# A nanobody against a bacterial CoA-binding domain-containing protein

A leucine on one strand of the target, a bacterial CoA-binding domain-containing protein, lay at the centre of the site studied here, offering a hydrophobic surface to a nanobody's loops. All complexes were modelled, so structures and binding outcomes alike are predictions rather than measurements.

Target sequence: MDLKEIMNYKTYVVLGSTDNEEKYAYKIKKTLLENDCLAVGVPKDYQSIDEVPFEIDVLDFCINPKFGLELLKNSTKNIKAAVFQPGAENQDIENILKEKNIPFIKGCLLVGCSLYGKK

Starting nanobody sequence: QVQLQESGGGLVQAGGSLRLSCAASERTSSIFAVGWFRQAPGREREFLAQIYRPAGVTYYAESVKDRTTISRDNAKNTVYLEMNNLNADDTGIYFCAALVGAGGPRPGEFDYWGQGTQVTVSS

This is the structural model for those sequences.
């Protein structure tokens, strides 16, 4: 699975500071919305992954790995794929994703939108 | 400010269907999602469905998802709710509501509300 395949999905949850214009998570959420993807932030738009009403295609880790681990551990939501932004990866998170059979990659969603975005 | 106007209510025979419209005063680009709720006398408002502007993603309450469809016409700035196989428990005031940001399905999370349209199901 690669970044091109990820960008075929429609619904995204961005873990991170999606309300802070200076943060990568904000730019990712904004760029996804500009490319006709449904994107929401956790914990900023919803407090947890399970509070997101819609089916989640992609979970994007753009948050301190300690907090990302906590959010994922507390979730029972079905997730089709995950992406790690630089610095967000964590072995415990990856182990949970493998146990749940959720494929994941390390990759930049801004690059994904630039190369494969729907305009 | 967003102004929402529901239409399409009225008297419907049990087993019948309805189609409600929610016309918005602003272009859909400023509205993130539109939802439909209903309220029977003496009861709390009940979430039915919502549709998101990005990608047209829909979300339905489990209690009605097998007979309910939410859709939109962006050219008319209008969102529709269709519901089939109506029964007396479907009687109530139906409201559309809009989100300008992420939220829902709880009523208190919606930013703008229409005035509602009465639906009465008779046997």
């Amino acid at each position: 699975m690669d970044l091109k395949e990820i960008m075929n999905y429609k619904t995204y949850v961005v873990l991170g500071s999606t309300d802070n214009e200076e943060k990568y998570a904000y730019k990712i959420k904004k760029t996804l919305l500009e490319n006709d993807c449904l994107a929401v932030g956790v914990p900023k738009d919803y407090q947890s992954i399970d509070e997101v009403p819609f089916e989640i295609d992609v979970l994007d880790f753009c948050i301190n790995p300690k907090f990302g681990l906590e959010l994922l551990k507390n979730s029972t939501k079905n997730i089709k794929a995950a992406v790690f932004q630089p610095g967000a990866e964590n072995q415990d998170i990856e182990n949970i994703l493998k146990e749940k059979n959720i494929p994941f990659i390390k990759g930049c969603l801004l690059v994904g939108c630039s190369l494969y975005g729907k305009k | 400010q967003v102004q929402l106007q529901e239409s399409g209510g009225g008297l419907v025979q049990a087993g019948g269907s309805l189609r409600l419209s929610c016309a918005a005063s602003e272009r859909t680009s400023s509205i993130f999602a539109v939802g439909w709720f209903r309220q029977a006398p003496g009861r709390e408002r009940e979430f039915l469905a919502q549709i998101y502007r990005p990608a047209g993603v829909t979300y339905y309450a489990e209690s009605v998802k097998d007979r309910t469809t939410i859709s939109r016409d962006n050219a008319k700035n209008t969102v529709y709710l269709e519901m089939n196989n109506l029964n007396a428990d479907d009687t109530g005031i139906y409201f559309c509501a809009a989100l300008v940001g992420a939220g829902g399905p709880r009523p208190g999370e919606f930013d703008y509300w229409g005035q509602g349209t009465q639906v009465t199901v008779s046997s």

Residues are numbered sequentially along each chain, with no antibody numbering scheme. That central leucine was the target's Leu38, and the nanobody met it with Phe32 from CDR1 and Tyr52, Pro54 and Val57 from CDR2. Tyr52 also lay against the target's Phe54, Pro54 against Leu33, and Val57 against Thr11.

Elsewhere in CDR2, Ala55 touched the target's Lys10 and made a backbone hydrogen bond to Asp36, while Tyr59 rested on Pro53. In CDR3, Ala102 sat against the target's Asp45 and Tyr46, and Gly103 made a backbone hydrogen bond to Tyr46. Each variant carried one nanobody mutation, made on the best design so far and compared with it.

## 1. G103S

G103S, in CDR3, was predicted to be harmful. Glycine's backbone had bonded to the target's Tyr46, but with serine the nanobody could not be placed reliably. A polar side chain may have fitted poorly here, though the contacts could not establish that. Gly103 stayed.

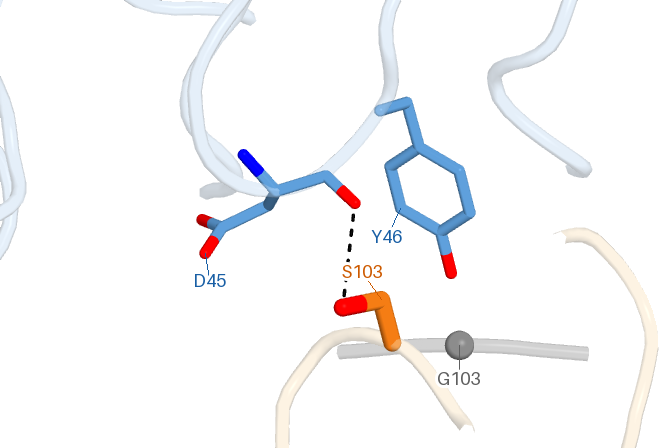
G103S near the target's Asp45 and Tyr46, with the old side chain gray, the new one orange and target residues blue. Dashes in these pictures mark polar contacts in a single prediction; the text goes by what most predictions agree on, which may be fewer bonds.

## 2. Y52V

With Y52V in CDR2, predicted affinity fell sharply. The tyrosine had spanned the target's Leu38 and Phe54, and the variant had no dependable binding position. Valine is hydrophobic but probably too short to cover both residues. The mutation was dropped.

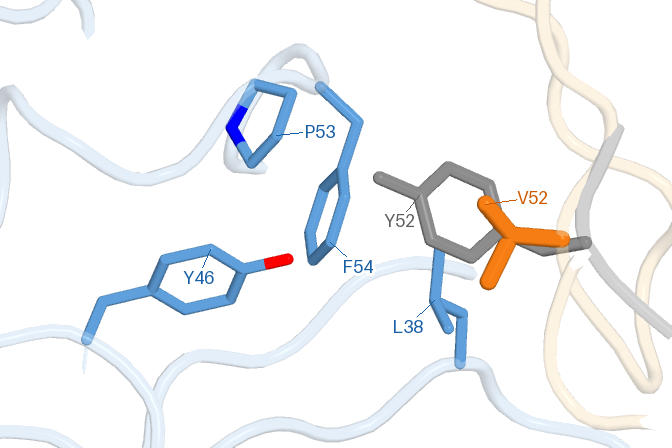
Y52V laid onto the earlier pose, with the target's Leu38, Tyr46, Pro53 and Phe54.

## 3. Y52W

Y52W was also expected to give a much weaker binder. Tryptophan kept an aromatic surface to offer the target's Leu38 and Phe54, yet no convincing complex emerged. Aromatic character alone seemed insufficient, perhaps because the larger double ring did not fit. Tyr52 was retained.

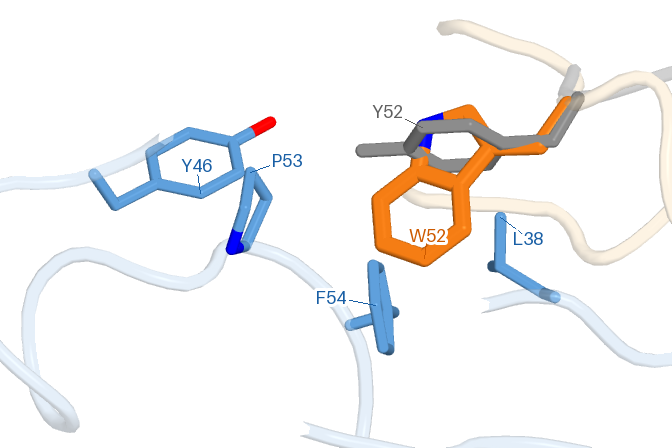
Y52W overlaid on the earlier pose, beside the target's Leu38, Tyr46, Pro53 and Phe54.

## 4. F32S

The CDR1 mutation F32S was predicted to be strongly deleterious. Phenylalanine had pressed against the target's Leu38, and with serine the docking became uncertain. A small polar group would probably leave that greasy surface uncovered. The starting design remained the best so far.

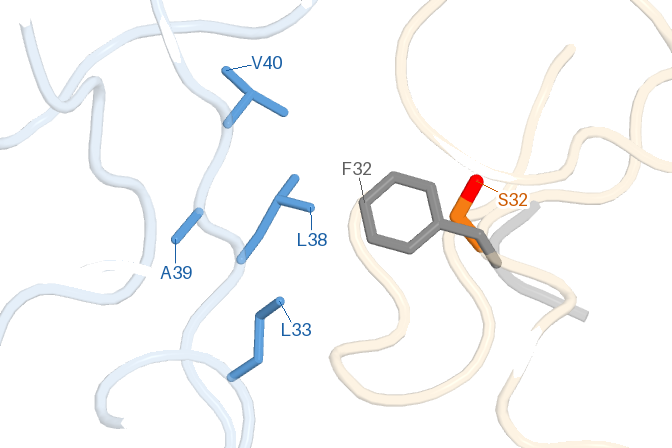
F32S placed on the earlier pose, with the target's Leu33, Leu38, Ala39 and Val40.

## 5. P54E

The modelled interaction got much weaker with P54E in CDR2. Proline had nestled against the target's Leu33 and Leu38, whereas the glutamate variant found no well-defined position. A flexible, charged chain seems a poor replacement for a ring beside leucines. It was discarded.

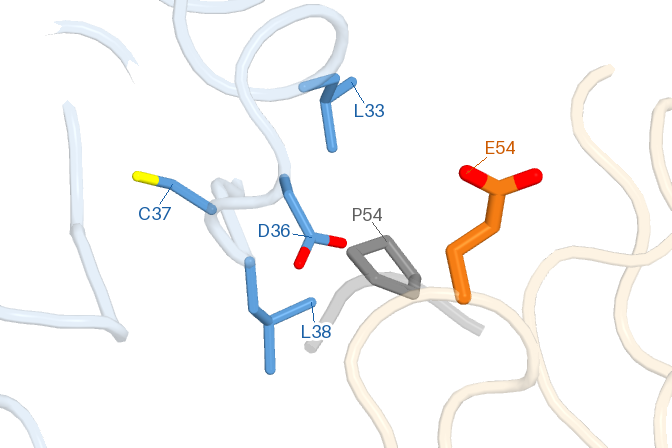
P54E set onto the earlier pose, near the target's Leu33, Asp36, Cys37 and Leu38.

## 6. G103P

G103P was predicted to be neutral. The backbone hydrogen bond to the target's Tyr46 disappeared, and proline only grazed Lys29, Val40, Asp45 and Tyr46. The nanobody's Ala102 lost contact with Asp45, while its Tyr52 gained a hydrogen bond to the backbone of the target's Pro53.

These changes may have balanced out. Glycine was evidently replaceable, although the contacts did not explain why proline fared better than serine. Without a gain, the mutation was not carried forward.

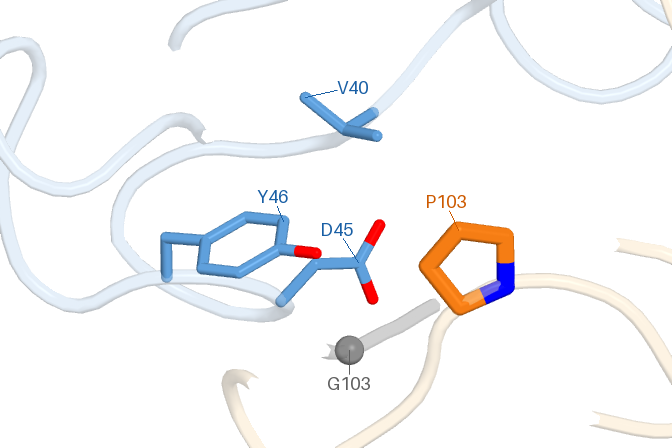
G103P with the old binder laid onto the new pose, beside the target's Val40, Asp45 and Tyr46.

## 7. F32I

F32I brought a steep fall in predicted affinity. Isoleucine is hydrophobic, like the phenylalanine that had covered the target's Leu38, but the variant could not be docked with confidence. The ring's breadth or flatness probably mattered as well as its greasiness. Phe32 stayed.

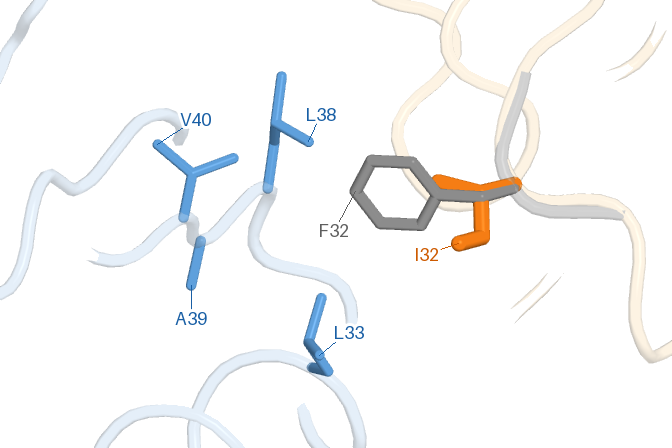
F32I overlaid on the earlier pose, near the target's Leu33, Leu38, Ala39 and Val40.

## 8. F32E

F32E was predicted to be very harmful and was set aside. The ring that had met the target's Leu38 was gone, and no reliable arrangement remained. Burying a carboxylate is costly, but serine and isoleucine had fared badly too, so losing the ring was the simplest shared explanation.

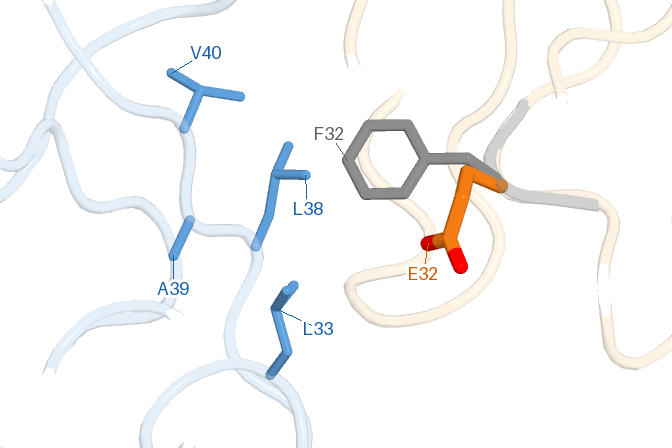
F32E on the earlier pose, with the target's Leu33, Leu38, Ala39 and Val40.

## 9. P54K

The P54K variant was expected to be a far weaker binder. With lysine replacing the proline that had touched the target's Leu33 and Leu38, the placement was again doubtful. Both charges had now done poorly, suggesting that the sign of the charge was not the issue. Pro54 was kept.

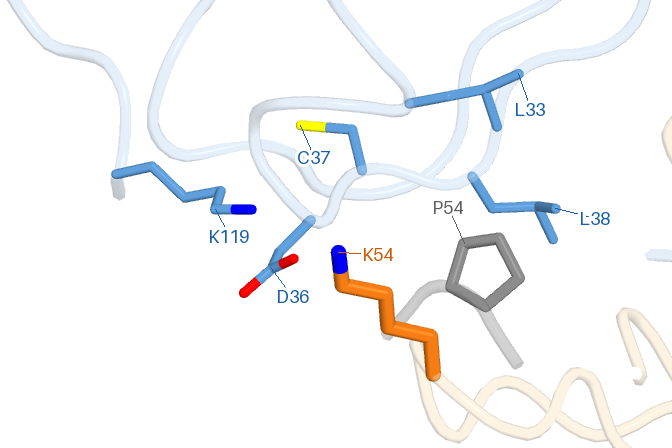
P54K among the target's Leu33, Asp36, Cys37, Leu38 and Lys119.

## 10. Y52P

Y52P made the modelled interaction far weaker and was rejected. It removed the aromatic bridge between the target's Leu38 and Phe54, leaving no trustworthy complex. Proline lacks tyrosine's reach and may also have distorted the backbone. Together with valine and tryptophan, it pointed to a close shape requirement.

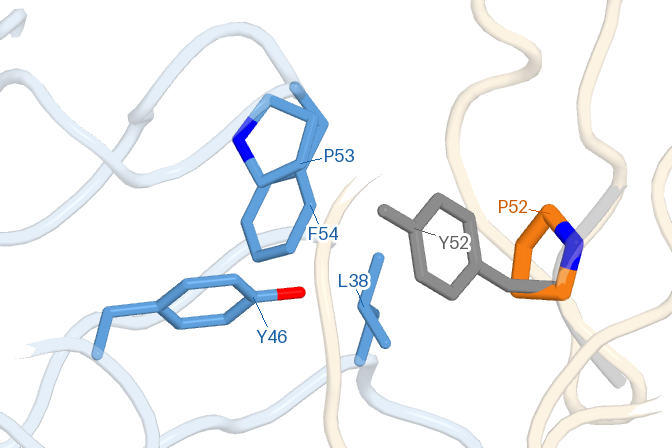
Y52P laid onto the earlier pose, near the target's Leu38, Tyr46, Pro53 and Phe54.

## 11. P54M

P54M was predicted to be highly deleterious. Methionine might seem suited to the target's Leu33 and Leu38, which proline had contacted, yet the variant had no settled position. Charge therefore could not explain every loss here. Glutamate, lysine and methionine are all flexible chains, so a rigid shape may have mattered. The starting design still stood.

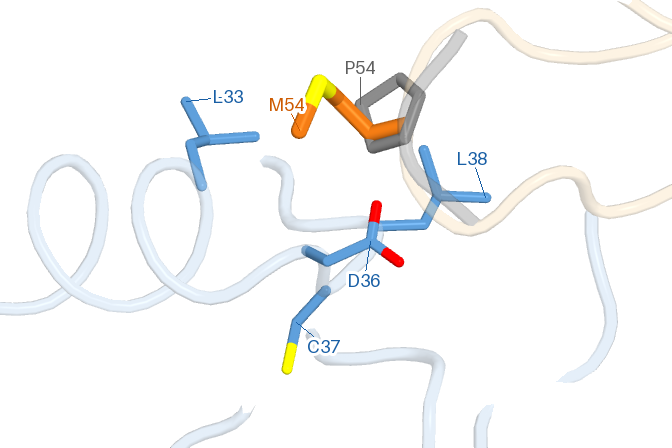
P54M beside the target's Leu33, Asp36, Cys37 and Leu38.

## 12. A102P

Predicted affinity rose with A102P in CDR3. Alanine had touched the target's Asp45 and Tyr46, and proline kept those contacts while also reaching Val40. Its compact nonpolar ring probably filled the space more fully and may have steadied the loop. This variant became the best design so far.

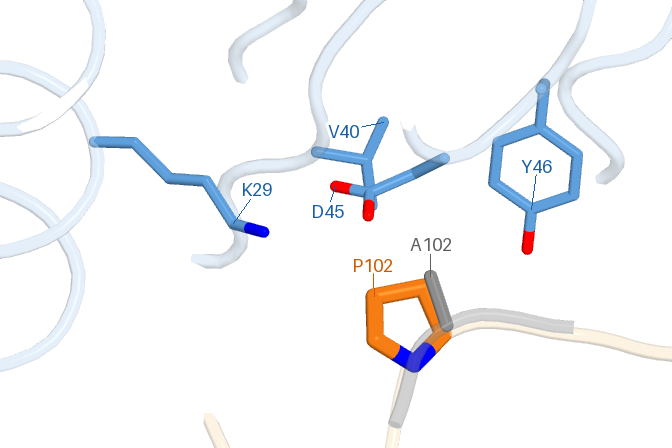
A102P with the target's Lys29, Val40, Asp45 and Tyr46.

## 13. P102K

P102K was predicted to be severely harmful. Proline had fitted against the target's Val40, Asp45 and Tyr46, but the lysine variant could not be positioned reliably. Any attraction to Asp45 apparently failed to compensate for placing a long, charged chain in a compact space. Pro102 stayed.

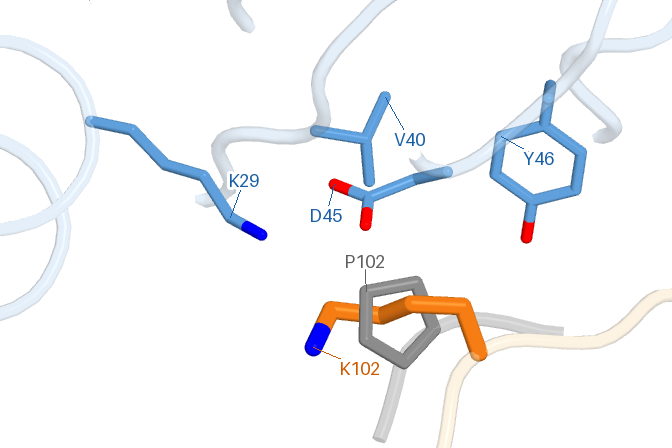
P102K near the target's Lys29, Val40, Asp45 and Tyr46.

## 14. P102R

P102R was expected to give a weaker binder. Arginine held no consistent contact with the target, giving up proline's hold on Val40, Asp45 and Tyr46. The nanobody shifted, and its Gly103 lost the backbone hydrogen bond to Tyr46.

The nanobody's Tyr52 gained a hydrogen bond to the backbone of the target's Pro53, and Tyr59 reached the target's Phe54, but these apparently did not make up the loss. Like lysine, arginine seemed too long or too polar, and it was dropped.

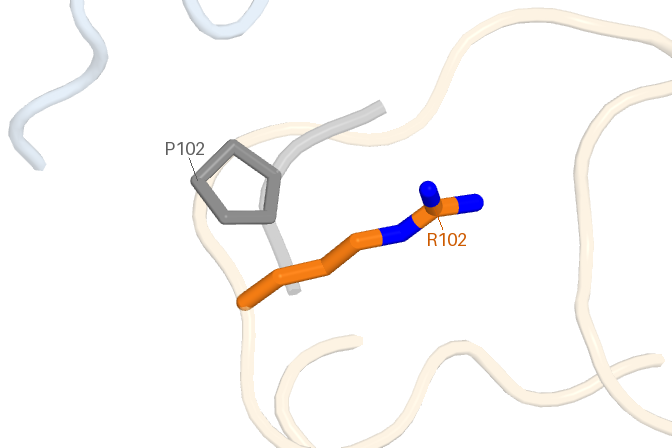
P102R with the old binder laid onto the new pose and no target residue close enough to be drawn.

## 15. Y59L

Y59L, in CDR2, was predicted to be beneficial. Leucine rested on the target's Pro53, just as tyrosine had, so the contacts did not explain the gain. A smaller aliphatic side chain may simply have sat more comfortably against the proline ring. Leu59 joined Pro102 in the best design so far.

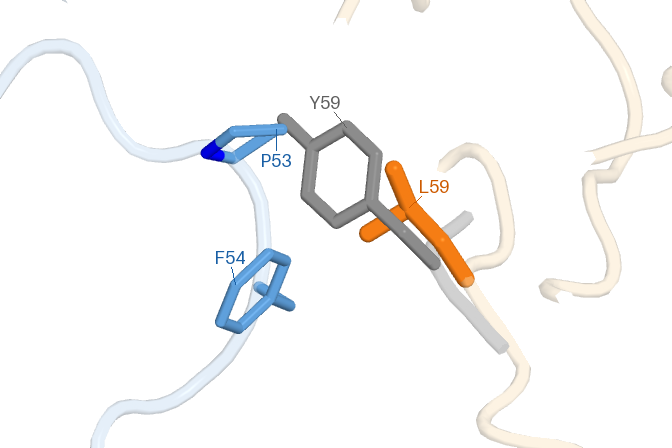
Y59L beside the target's Pro53 and Phe54.

## 16. P102I

P102I left predicted affinity essentially unchanged. Isoleucine preserved proline's contacts with the target's Val40, Asp45 and Tyr46, although the nanobody's Gly103 lost its backbone hydrogen bond to Tyr46. This suggested that nonpolar packing here mattered more than that bond or the proline ring itself. With no advantage to isoleucine, Pro102 was retained.

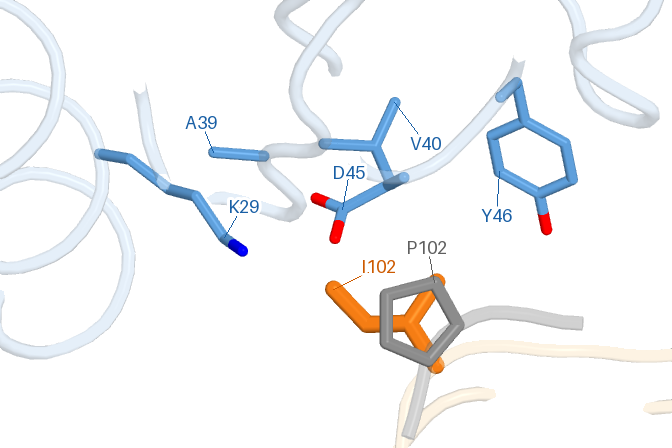
P102I with the target's Lys29, Ala39, Val40, Asp45 and Tyr46.

## 17. P102L

The modelled interaction got weaker with P102L. Leucine kept no lasting contact with the target where proline had met Val40, Asp45 and Tyr46, and Gly103 lost its hydrogen bond to Tyr46. The nanobody's Pro54 also traded contact with the target's Leu33 for Cys37.

Leucine and isoleucine are isomers, so shape probably separated them: isoleucine, like proline, holds its bulk close to the backbone, whereas leucine branches farther out. The mutation was not kept.

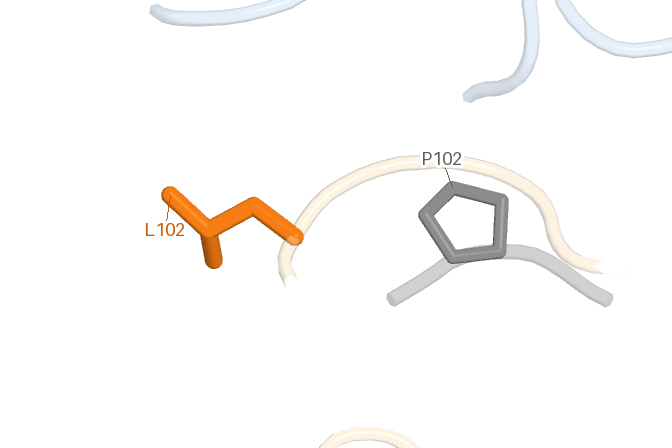
P102L with the old binder placed on the new pose and no target residue near enough to be shown.

## 18. P54Y

P54Y was predicted to be helpful. Tyrosine kept proline's contacts with the target's Leu33 and Leu38 and extended to Asp36 and Cys37. Its broad, rigid ring probably covered the patch in a way that flexible glutamate, lysine and methionine could not, although those had been tried before Pro102 and Leu59 were present. The mutation was carried forward.

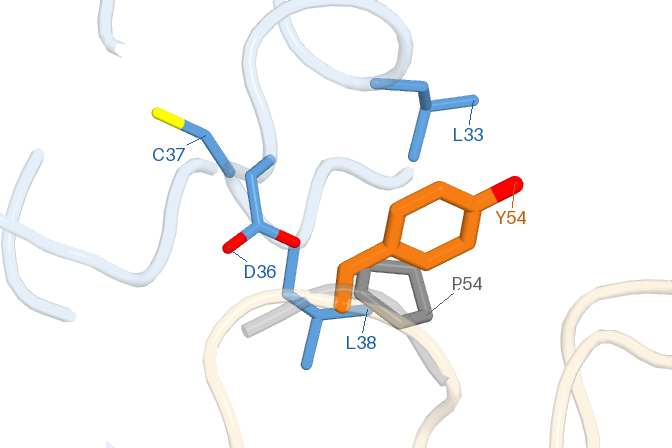
P54Y among the target's Leu33, Asp36, Cys37 and Leu38.

## What this target wants from a binder

The best design overall combined A102P, Y59L and P54Y. It had a confidently modelled interface and was expected to be a much stronger binder than the starting nanobody.

Final nanobody sequence: QVQLQESGGGLVQAGGSLRLSCAASERTSSIFAVGWFRQAPGREREFLAQIYRYAGVTLYAESVKDRTTISRDNAKNTVYLEMNNLNADDTGIYFCAALVGPGGPRPGEFDYWGQGTQVTVSS

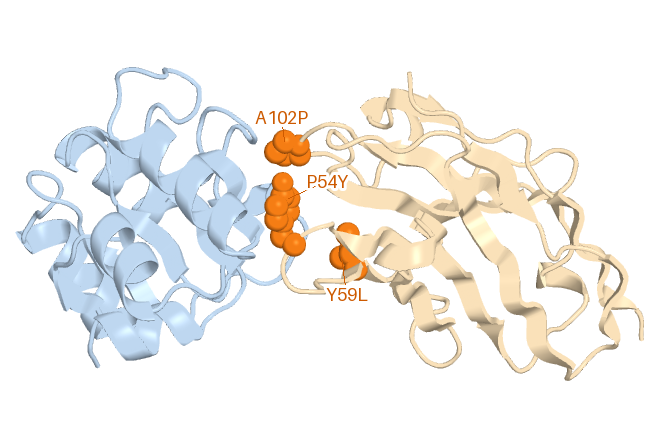
The whole final complex, with the target pale blue, the binder pale orange and the side chains that differ from the start as orange spheres.

The predictions favored rings around the target's Leu38. Nanobody position 32 did best with phenylalanine and position 52 with tyrosine, which also reached the target's Phe54. Every replacement tried at either position was predicted to be very harmful, including hydrophobic ones. At position 54, tyrosine was preferred to proline, and both to flexible chains, charged or not.

Around that core, the predictions favored leucine over tyrosine at position 59, against the target's Pro53. Position 102 was best served by proline or isoleucine, with nonpolar bulk near the backbone to meet Val40, Asp45 and Tyr46. Position 103 accepted glycine or proline. Ala55 and Val57 kept their contacts but were never varied, so their preferences remain unknown.

The predictions argued against serine at 103, leucine, lysine or arginine at 102, and charged side chains facing the target's Leu38. Overall, they favored nonpolar and aromatic surfaces closely matched in shape to each part of the site.